Scientist: The binder covers a mostly helical patch on a putative quinol monooxygenase, where hydrophobic side chains lie among glutamates and glutamines.

The target sequence is MTQRDQLTAAEIRLIAIVQAKPGHEEAVADILKGAVELSRNEEGCLEYSLHRDREAAGRFVFIECWANADALAAHEQTAHFLHLGELLPQHIDGAVDILKLQSLY

The starting binder, a 76-residue minibinder, is NFLFSPYYRLLQRRIRKMPKKIQKVMQKGVKKVIKDVEKEAKKSGKKLSKKAIEKEVQKRLNDMVNFMENRLGLDQ

Predicted starting complex, target first:
Amino acid sequence: MTQRDQLTAAEIRLIAIVQAKPGHEEAVADILKGAVELSRNEEGCLEYSLHRDREAAGRFVFIECWANADALAAHEQTAHFLHLGELLPQHIDGAVDILKLQSLY
Amino acid sequence: NFLFSPYYRLLQRRIRKMPKKIQKVMQKGVKKVIKDVEKEAKKSGKKLSKKAIEKEVQKRLNDMVNFMENRLGLDQ
């Protein structure tokens, strides 16, 4: 088994789902895009990708993977993460839906 | 500012339930929200009341704390 095939138990995988209010879709897209480069540059960031639902233009999805709990905790302490918390609530319906994942394979 | 006292005290209690390093960044966020709302009120050219500014600050602070509580999985 190569390192590429190894699944480590320490990795933290999650999905964050953001629903924009009607008419706020581009504002949400812009706010979310602003966090991508900074988050990808963080120590222990293994995946941080932003996606738009092809069938619901106001629904956005982050796919995240962090090397361990400490890396995730560090991310949640960054200025660019807090910036999302300052700006997003004005433009979204409800809370961000967080799915913390367990790999089954 | 005592106009925020009961609300601000409850907000601070919610922040104190977070990990200590997150509390530090949240306190910076609180100061930034207050500054941003006051700056926006000046730029609007409207003469907003002190009460209107306070209400907007309270809303944004509650939303920011809700966002962080939700991310951290904390019950409210």

Colleague: Its second and third helices face that patch. All structures and outcomes here are computed predictions, untested by experiment.

Scientist: The first variant edits the binder's third helix, with leucine in place of Met64 and methionine in place of Arg71. Met64 touches target Leu82, Gly85 and Glu86, while Arg71 meets target Leu14 and Phe81 and forms salt bridges with Glu64 and Glu76. What happens?

Colleague: It scores below the start. Leu64 touches only target Gly85, and Met71 lies against target Phe81, Val96 and Ile98. Losing the salt bridges may be the cost, though the edits are not separated.

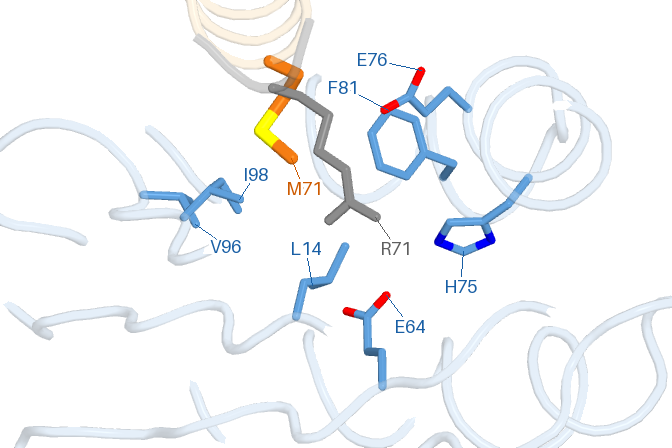
Methionine in place of binder Arg71 near target Glu64, Glu76 and Phe81, with the old side chain gray, the new one orange and target residues blue. These views use one predicted model apiece and draw its polar contacts as dashes; a bond that most other predictions lack is treated as absent in the text.

Scientist: What about leucine in place of Met64 again, now with asparagine in place of Asp63, which rests on target Pro89?

Colleague: The pair comes out ahead in the prediction and becomes the current lead. Asn63 hydrogen-bonds to the backbone of target Glu86, and Leu64 touches target Leu82 and makes a backbone hydrogen bond with Gly85. Binder Lys32 trades its Glu86 salt bridge for a hydrogen bond to target His83, and contact with target Val96 is lost. The helix may sit better, but neither edit can take sole credit.

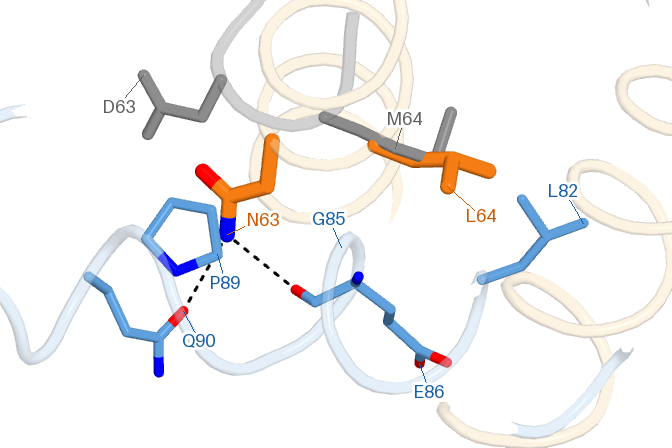
Asparagine and leucine in place of binder Asp63 and Met64, near target Leu82, Gly85, Glu86 and Pro89.

Scientist: Next come glutamine in place of Met26, which grazes target Leu82 from the second helix, and glutamate in place of Arg71, still paired with target Glu76.

Colleague: That scores far below the current lead, with no reliable placement of the binder. Glutamate would plausibly repel target Glu76, though Gln26 could also contribute.

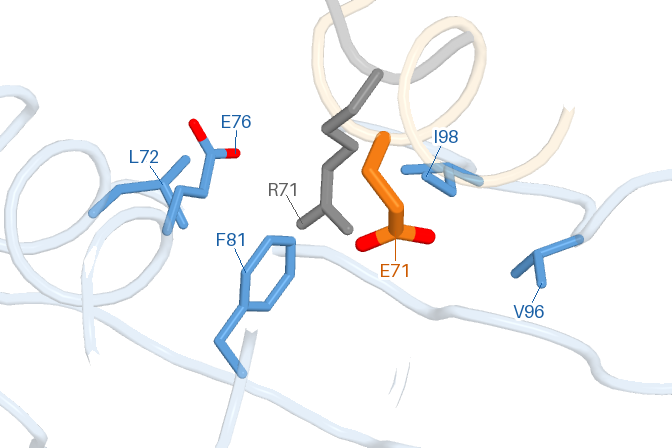
Glutamate in place of binder Arg71, near target Glu76 and Phe81.

Scientist: And asparagine in place of Phe67, whose ring lies on target Phe81, Leu84 and Gly85?

Colleague: It is predicted to be strongly deleterious, and the binding mode becomes uncertain. A small polar amide probably cannot cover this hydrophobic surface as the ring does.

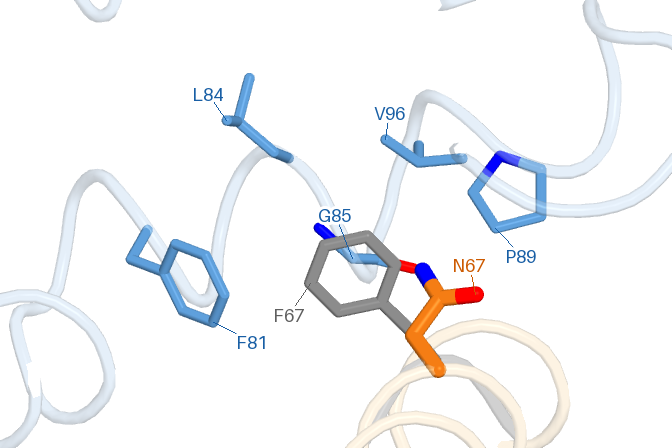
Asparagine in place of binder Phe67, overlaid on the earlier pose, near target Phe81, Leu84 and Gly85.

Scientist: Suppose methionine returns in place of Leu64, which sits against target Leu82 and Gly85.

Colleague: The variant falls far behind in the prediction and has no dependable pose. So leucine matters, at least alongside Asn63. Its branched shape may fit here better than flexible methionine.

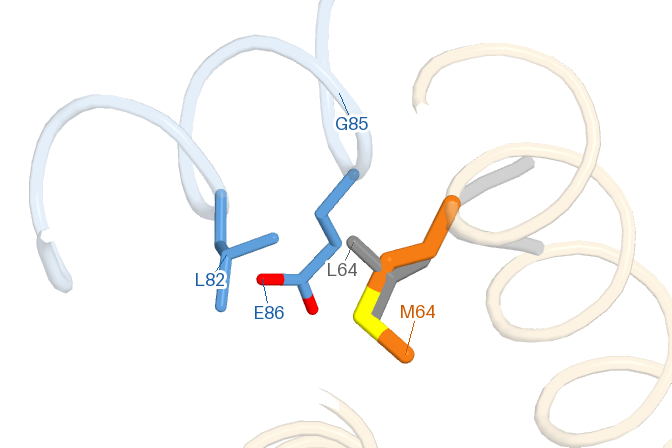
Methionine in place of binder Leu64, near target Leu82, Gly85 and Glu86.

Scientist: On the second helix, Ile22 touches target Gln77. How does methionine in its place fare?

Colleague: It is expected to enhance affinity and joins the current lead. Met22 reaches target Glu76 as well as Gln77, although binder Asn63 loses its hydrogen bond. The longer side chain may suit this edge of the patch.

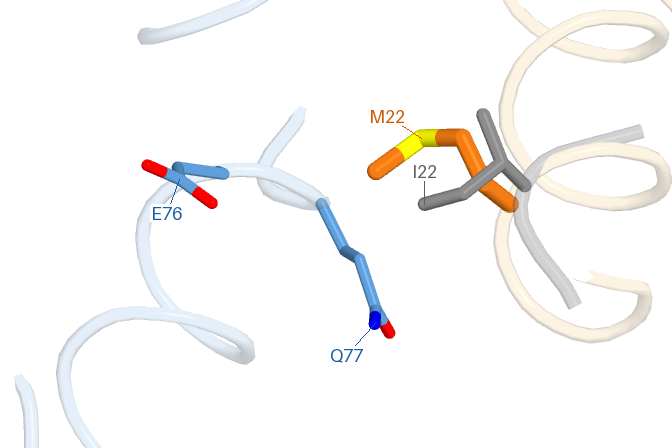
Methionine in place of binder Ile22, near target Glu76 and Gln77.

Scientist: Now take glutamate in place of Asn63, beside target Pro89, and lysine in place of Arg71, which pairs with target Glu76 and touches Phe81 and Ile98.

Colleague: Together they are far inferior by the score, leaving the binder's position unresolved. Glu63 might be repelled by target Glu86, and lysine might imitate arginine poorly, but this variant cannot divide the blame.

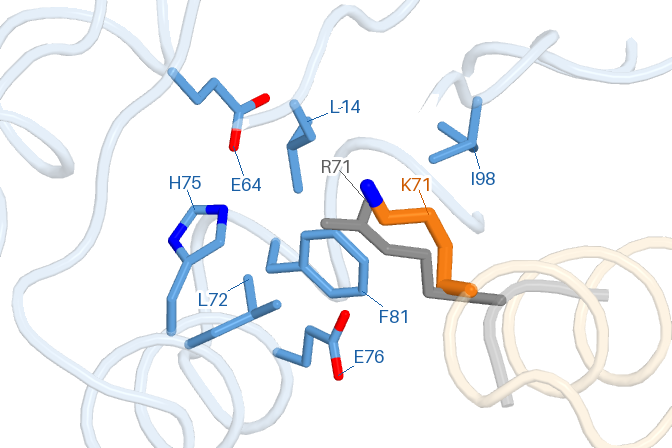
Lysine in place of binder Arg71, near target Glu76, Phe81 and Ile98.

Scientist: Met68, on the third helix, covers target Phe81 and Leu82. What does lysine in its place do?

Colleague: It is expected to reduce affinity sharply, and no trustworthy complex emerges. Burying a charge against those hydrophobic side chains is probably costly.

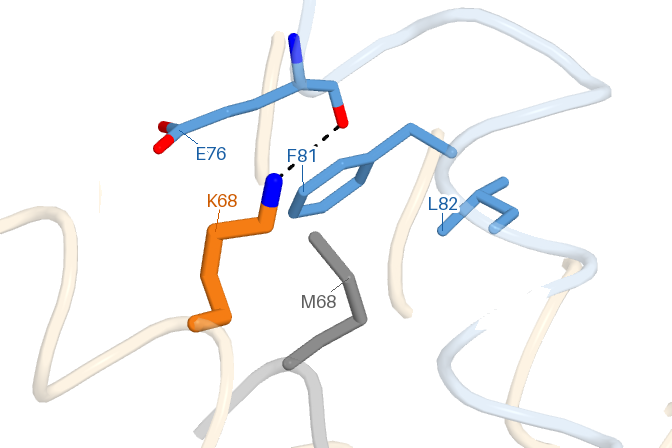
Lysine in place of binder Met68, near target Phe81 and Leu82.

Scientist: How about histidine in place of Gly29, on the second helix and only just within reach of target Leu82?

Colleague: It is predicted to be neutral, so glycine stays. His29 touches target Ala79 and Leu82 and hydrogen-bonds to Glu86, and binder Asn63 regains its hydrogen bond. However, binder Val25, Lys32 and Asp36 lose contacts, so the changes may cancel.

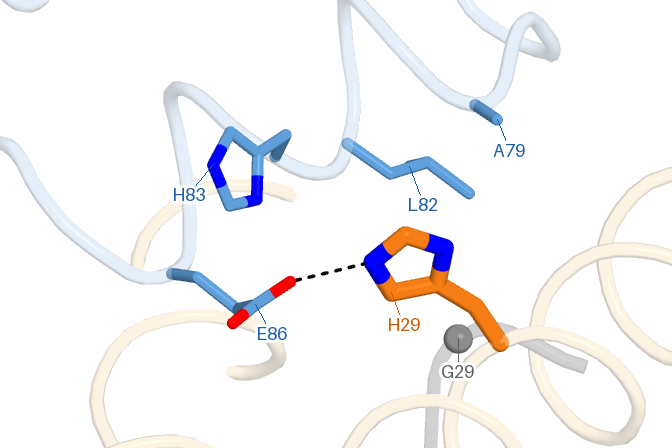
Histidine in place of binder Gly29, near target Ala79, Leu82 and Glu86.

Scientist: What if alanine goes in place of Leu64, the neighbor of target Leu82 and Gly85?

Colleague: The score drops far below the current lead's, and the docking is unreliable. Alanine could still make the backbone hydrogen bond, which suggests that leucine's side chain is needed to fill the space.

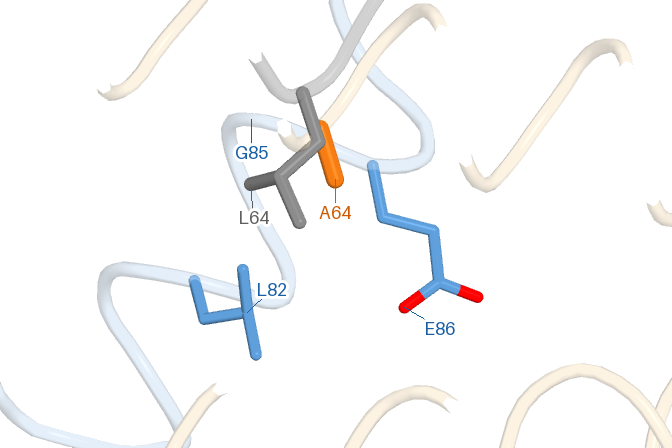
Alanine in place of binder Leu64, near target Leu82 and Gly85.

Scientist: Val25, on the second helix, meets target Gln77 and Leu82. And with proline in its place?

Colleague: That variant scores above the current lead and replaces it. Pro25 keeps only the contact with target Gln77, while binder Phe67 gains one with target Pro89. Proline often bends a helix and might adjust the fit, but the contacts do not clearly explain the gain.

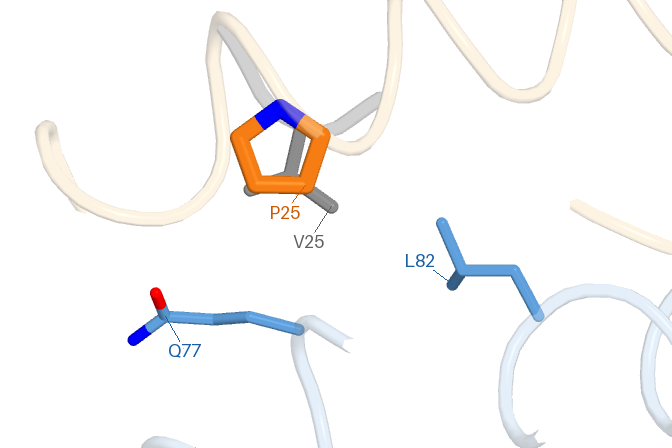
Proline in place of binder Val25, near target Gln77 and Leu82.

Scientist: On the third helix, consider asparagine in place of Glu56, which brushes target Gln90, and glycine in place of Arg60, which forms a salt bridge with target Glu86.

Colleague: This comes out behind in the prediction. Neither new residue keeps steady contact. Binder Lys32 takes over the salt bridge, but Lys59 loses its hydrogen bond to target Gln90, and Phe67 leaves target Pro89. Losing arginine may matter, as may glycine's tendency to loosen helices, though Asn56 could share the blame.

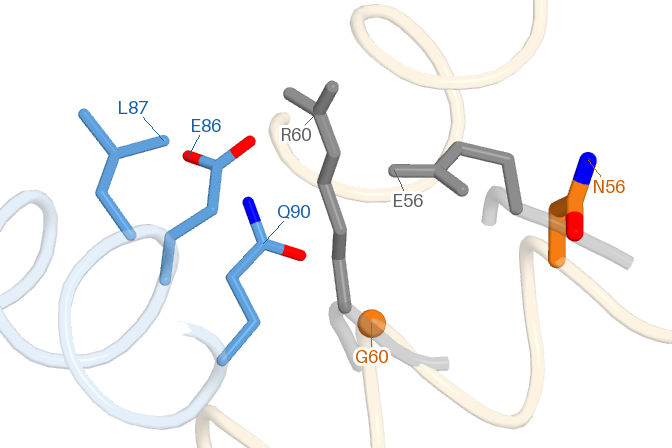
Asparagine and glycine in place of binder Glu56 and Arg60, near target Glu86 and Gln90.

Scientist: Asp36, on the second helix, holds its negative charge close to target Glu86. What about asparagine in its place?

Colleague: The score is about level, and the edit is not kept. Asn36 hydrogen-bonds to target Glu86, but binder Lys32 loses its bond to target His83, perhaps offsetting the relief of repulsion.

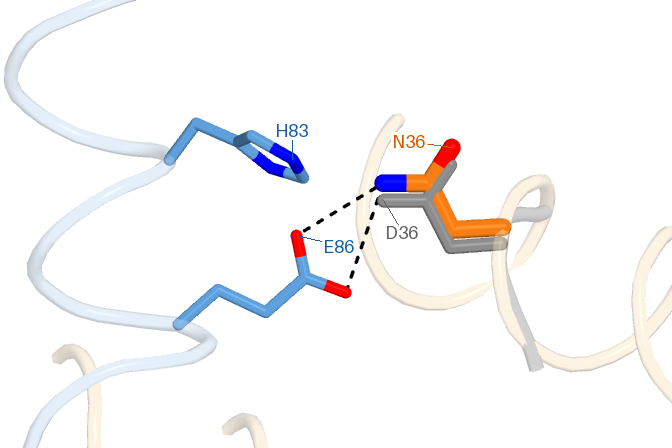
Asparagine in place of binder Asp36, near target His83 and Glu86.

Scientist: And glutamate in place of Val33, a helical turn away, which also touches target Glu86?

Colleague: The prediction puts it far behind, with no credible pose. It probably presses one negative charge against another and removes a small hydrophobic contact.

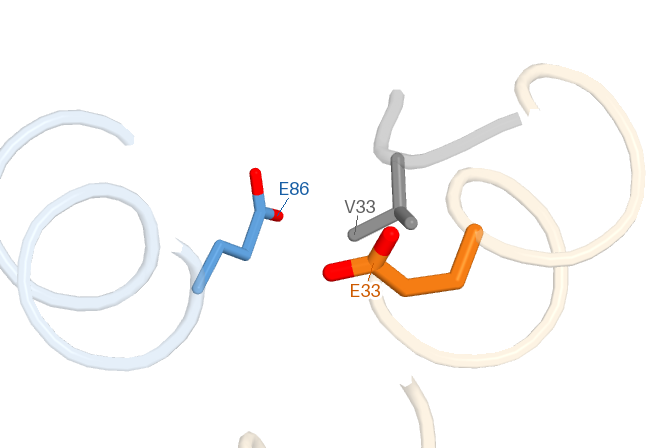
Glutamate in place of binder Val33, near target Glu86.

Scientist: Take tyrosine in place of Arg60, the partner of target Glu86, with tryptophan in place of binder Leu72, which skims target Glu76.

Colleague: The combination is predicted to be highly deleterious, and its placement is uncertain. Tyrosine cannot form the salt bridge, and tryptophan may crowd the interface. Either could be responsible.

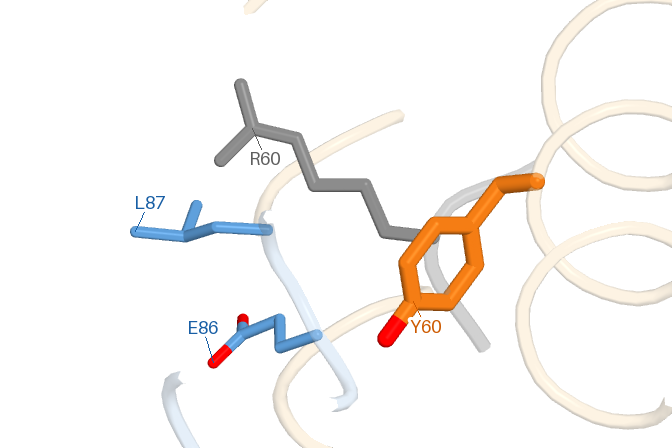
Tyrosine in place of binder Arg60, near target Glu86 and Leu87.

Scientist: What of glutamate in place of Leu64, against target Leu82 and Gly85?

Colleague: It scores far below the current lead, without a convincing complex. A charge likely suits this hydrophobic spot poorly, especially near target Glu86. With methionine and alanine also losing, both shape and hydrophobicity seem to count.

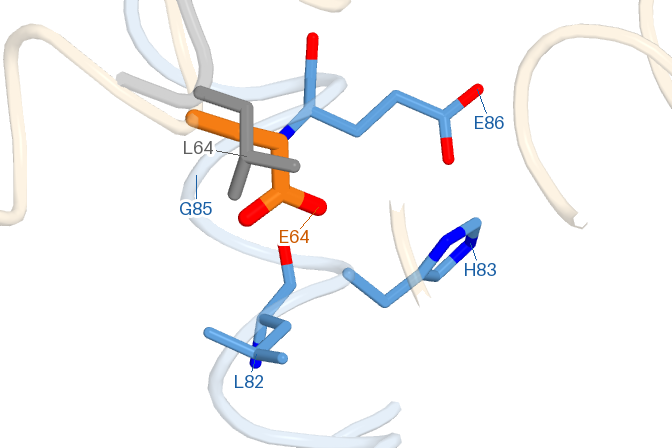
Glutamate in place of binder Leu64, overlaid on the earlier pose, near target Leu82, Gly85 and Glu86.

Scientist: Met22 now touches only target Gln77. How does phenylalanine in its place compare?

Colleague: It is predicted to be neutral, so methionine remains. Phe22 touches target Glu76 and Gln77. This edge seems to accept either long hydrophobic residue, and reaching Glu76 does not by itself raise the score.

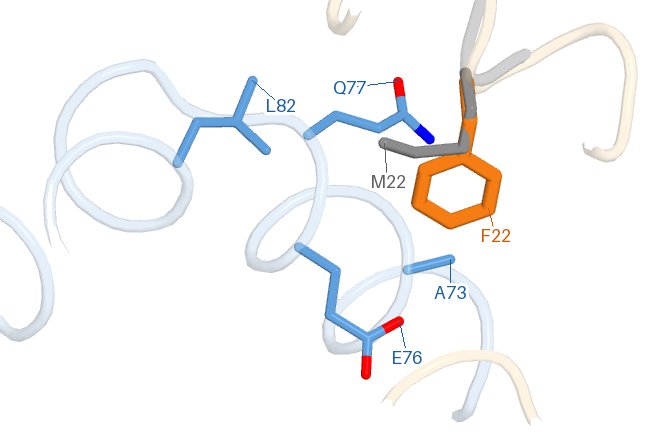
Phenylalanine in place of binder Met22, near target Glu76 and Gln77.

Scientist: And lysine in place of Arg71 on its own? The arginine still meets target Glu76, Phe81 and Ile98.

Colleague: It is inferior by the score. Lys71 keeps the Glu76 salt bridge and the Phe81 contact but misses Ile98, and binder Phe67 slips off target Leu84 and Pro89. Charge alone seems insufficient, and arginine's broad, flat end may help seat the helix.

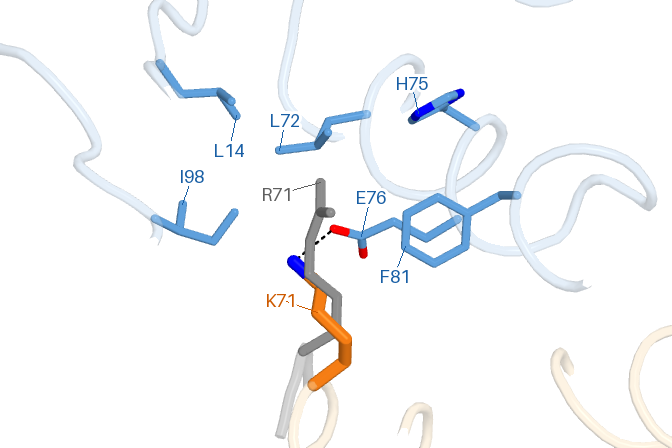
Lysine in place of binder Arg71, near target Glu76, Phe81 and Ile98.

Scientist: Which design is best overall?

Colleague: The one carrying Met22, Pro25, Asn63 and Leu64. It scores far above the start, and its interface is predicted with confidence.

Its sequence is NFLFSPYYRLLQRRIRKMPKKMQKPMQKGVKKVIKDVEKEAKKSGKKLSKKAIEKEVQKRLNNLVNFMENRLGLDQ

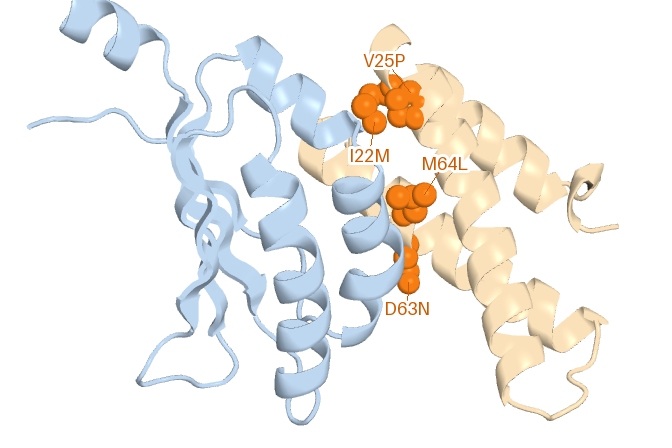
The final complex, with the target pale blue, the binder pale orange and side chains that differ from the start as orange spheres.

Scientist: So what does this target want from a binder?

Colleague: The predictions favor a hydrophobic center over target Phe81, Leu82, Leu84 and Gly85, made of binder Leu64, Phe67 and Met68. Beside it they favor arginine at binder position 71, facing target Glu76, and probably at 60, facing target Glu86, although Arg60 is never changed alone. Near target Gln77, they prefer methionine or phenylalanine at binder position 22 and proline at 25. Asn63 is supported only in company with Leu64.

They disfavor charged or polar residues in the center, methionine or alanine for Leu64, lysine for Arg71, and a new negative charge at binder position 33. Extra hydrogen bonds to target Glu86 from binder positions 29 or 36 bring no predicted gain.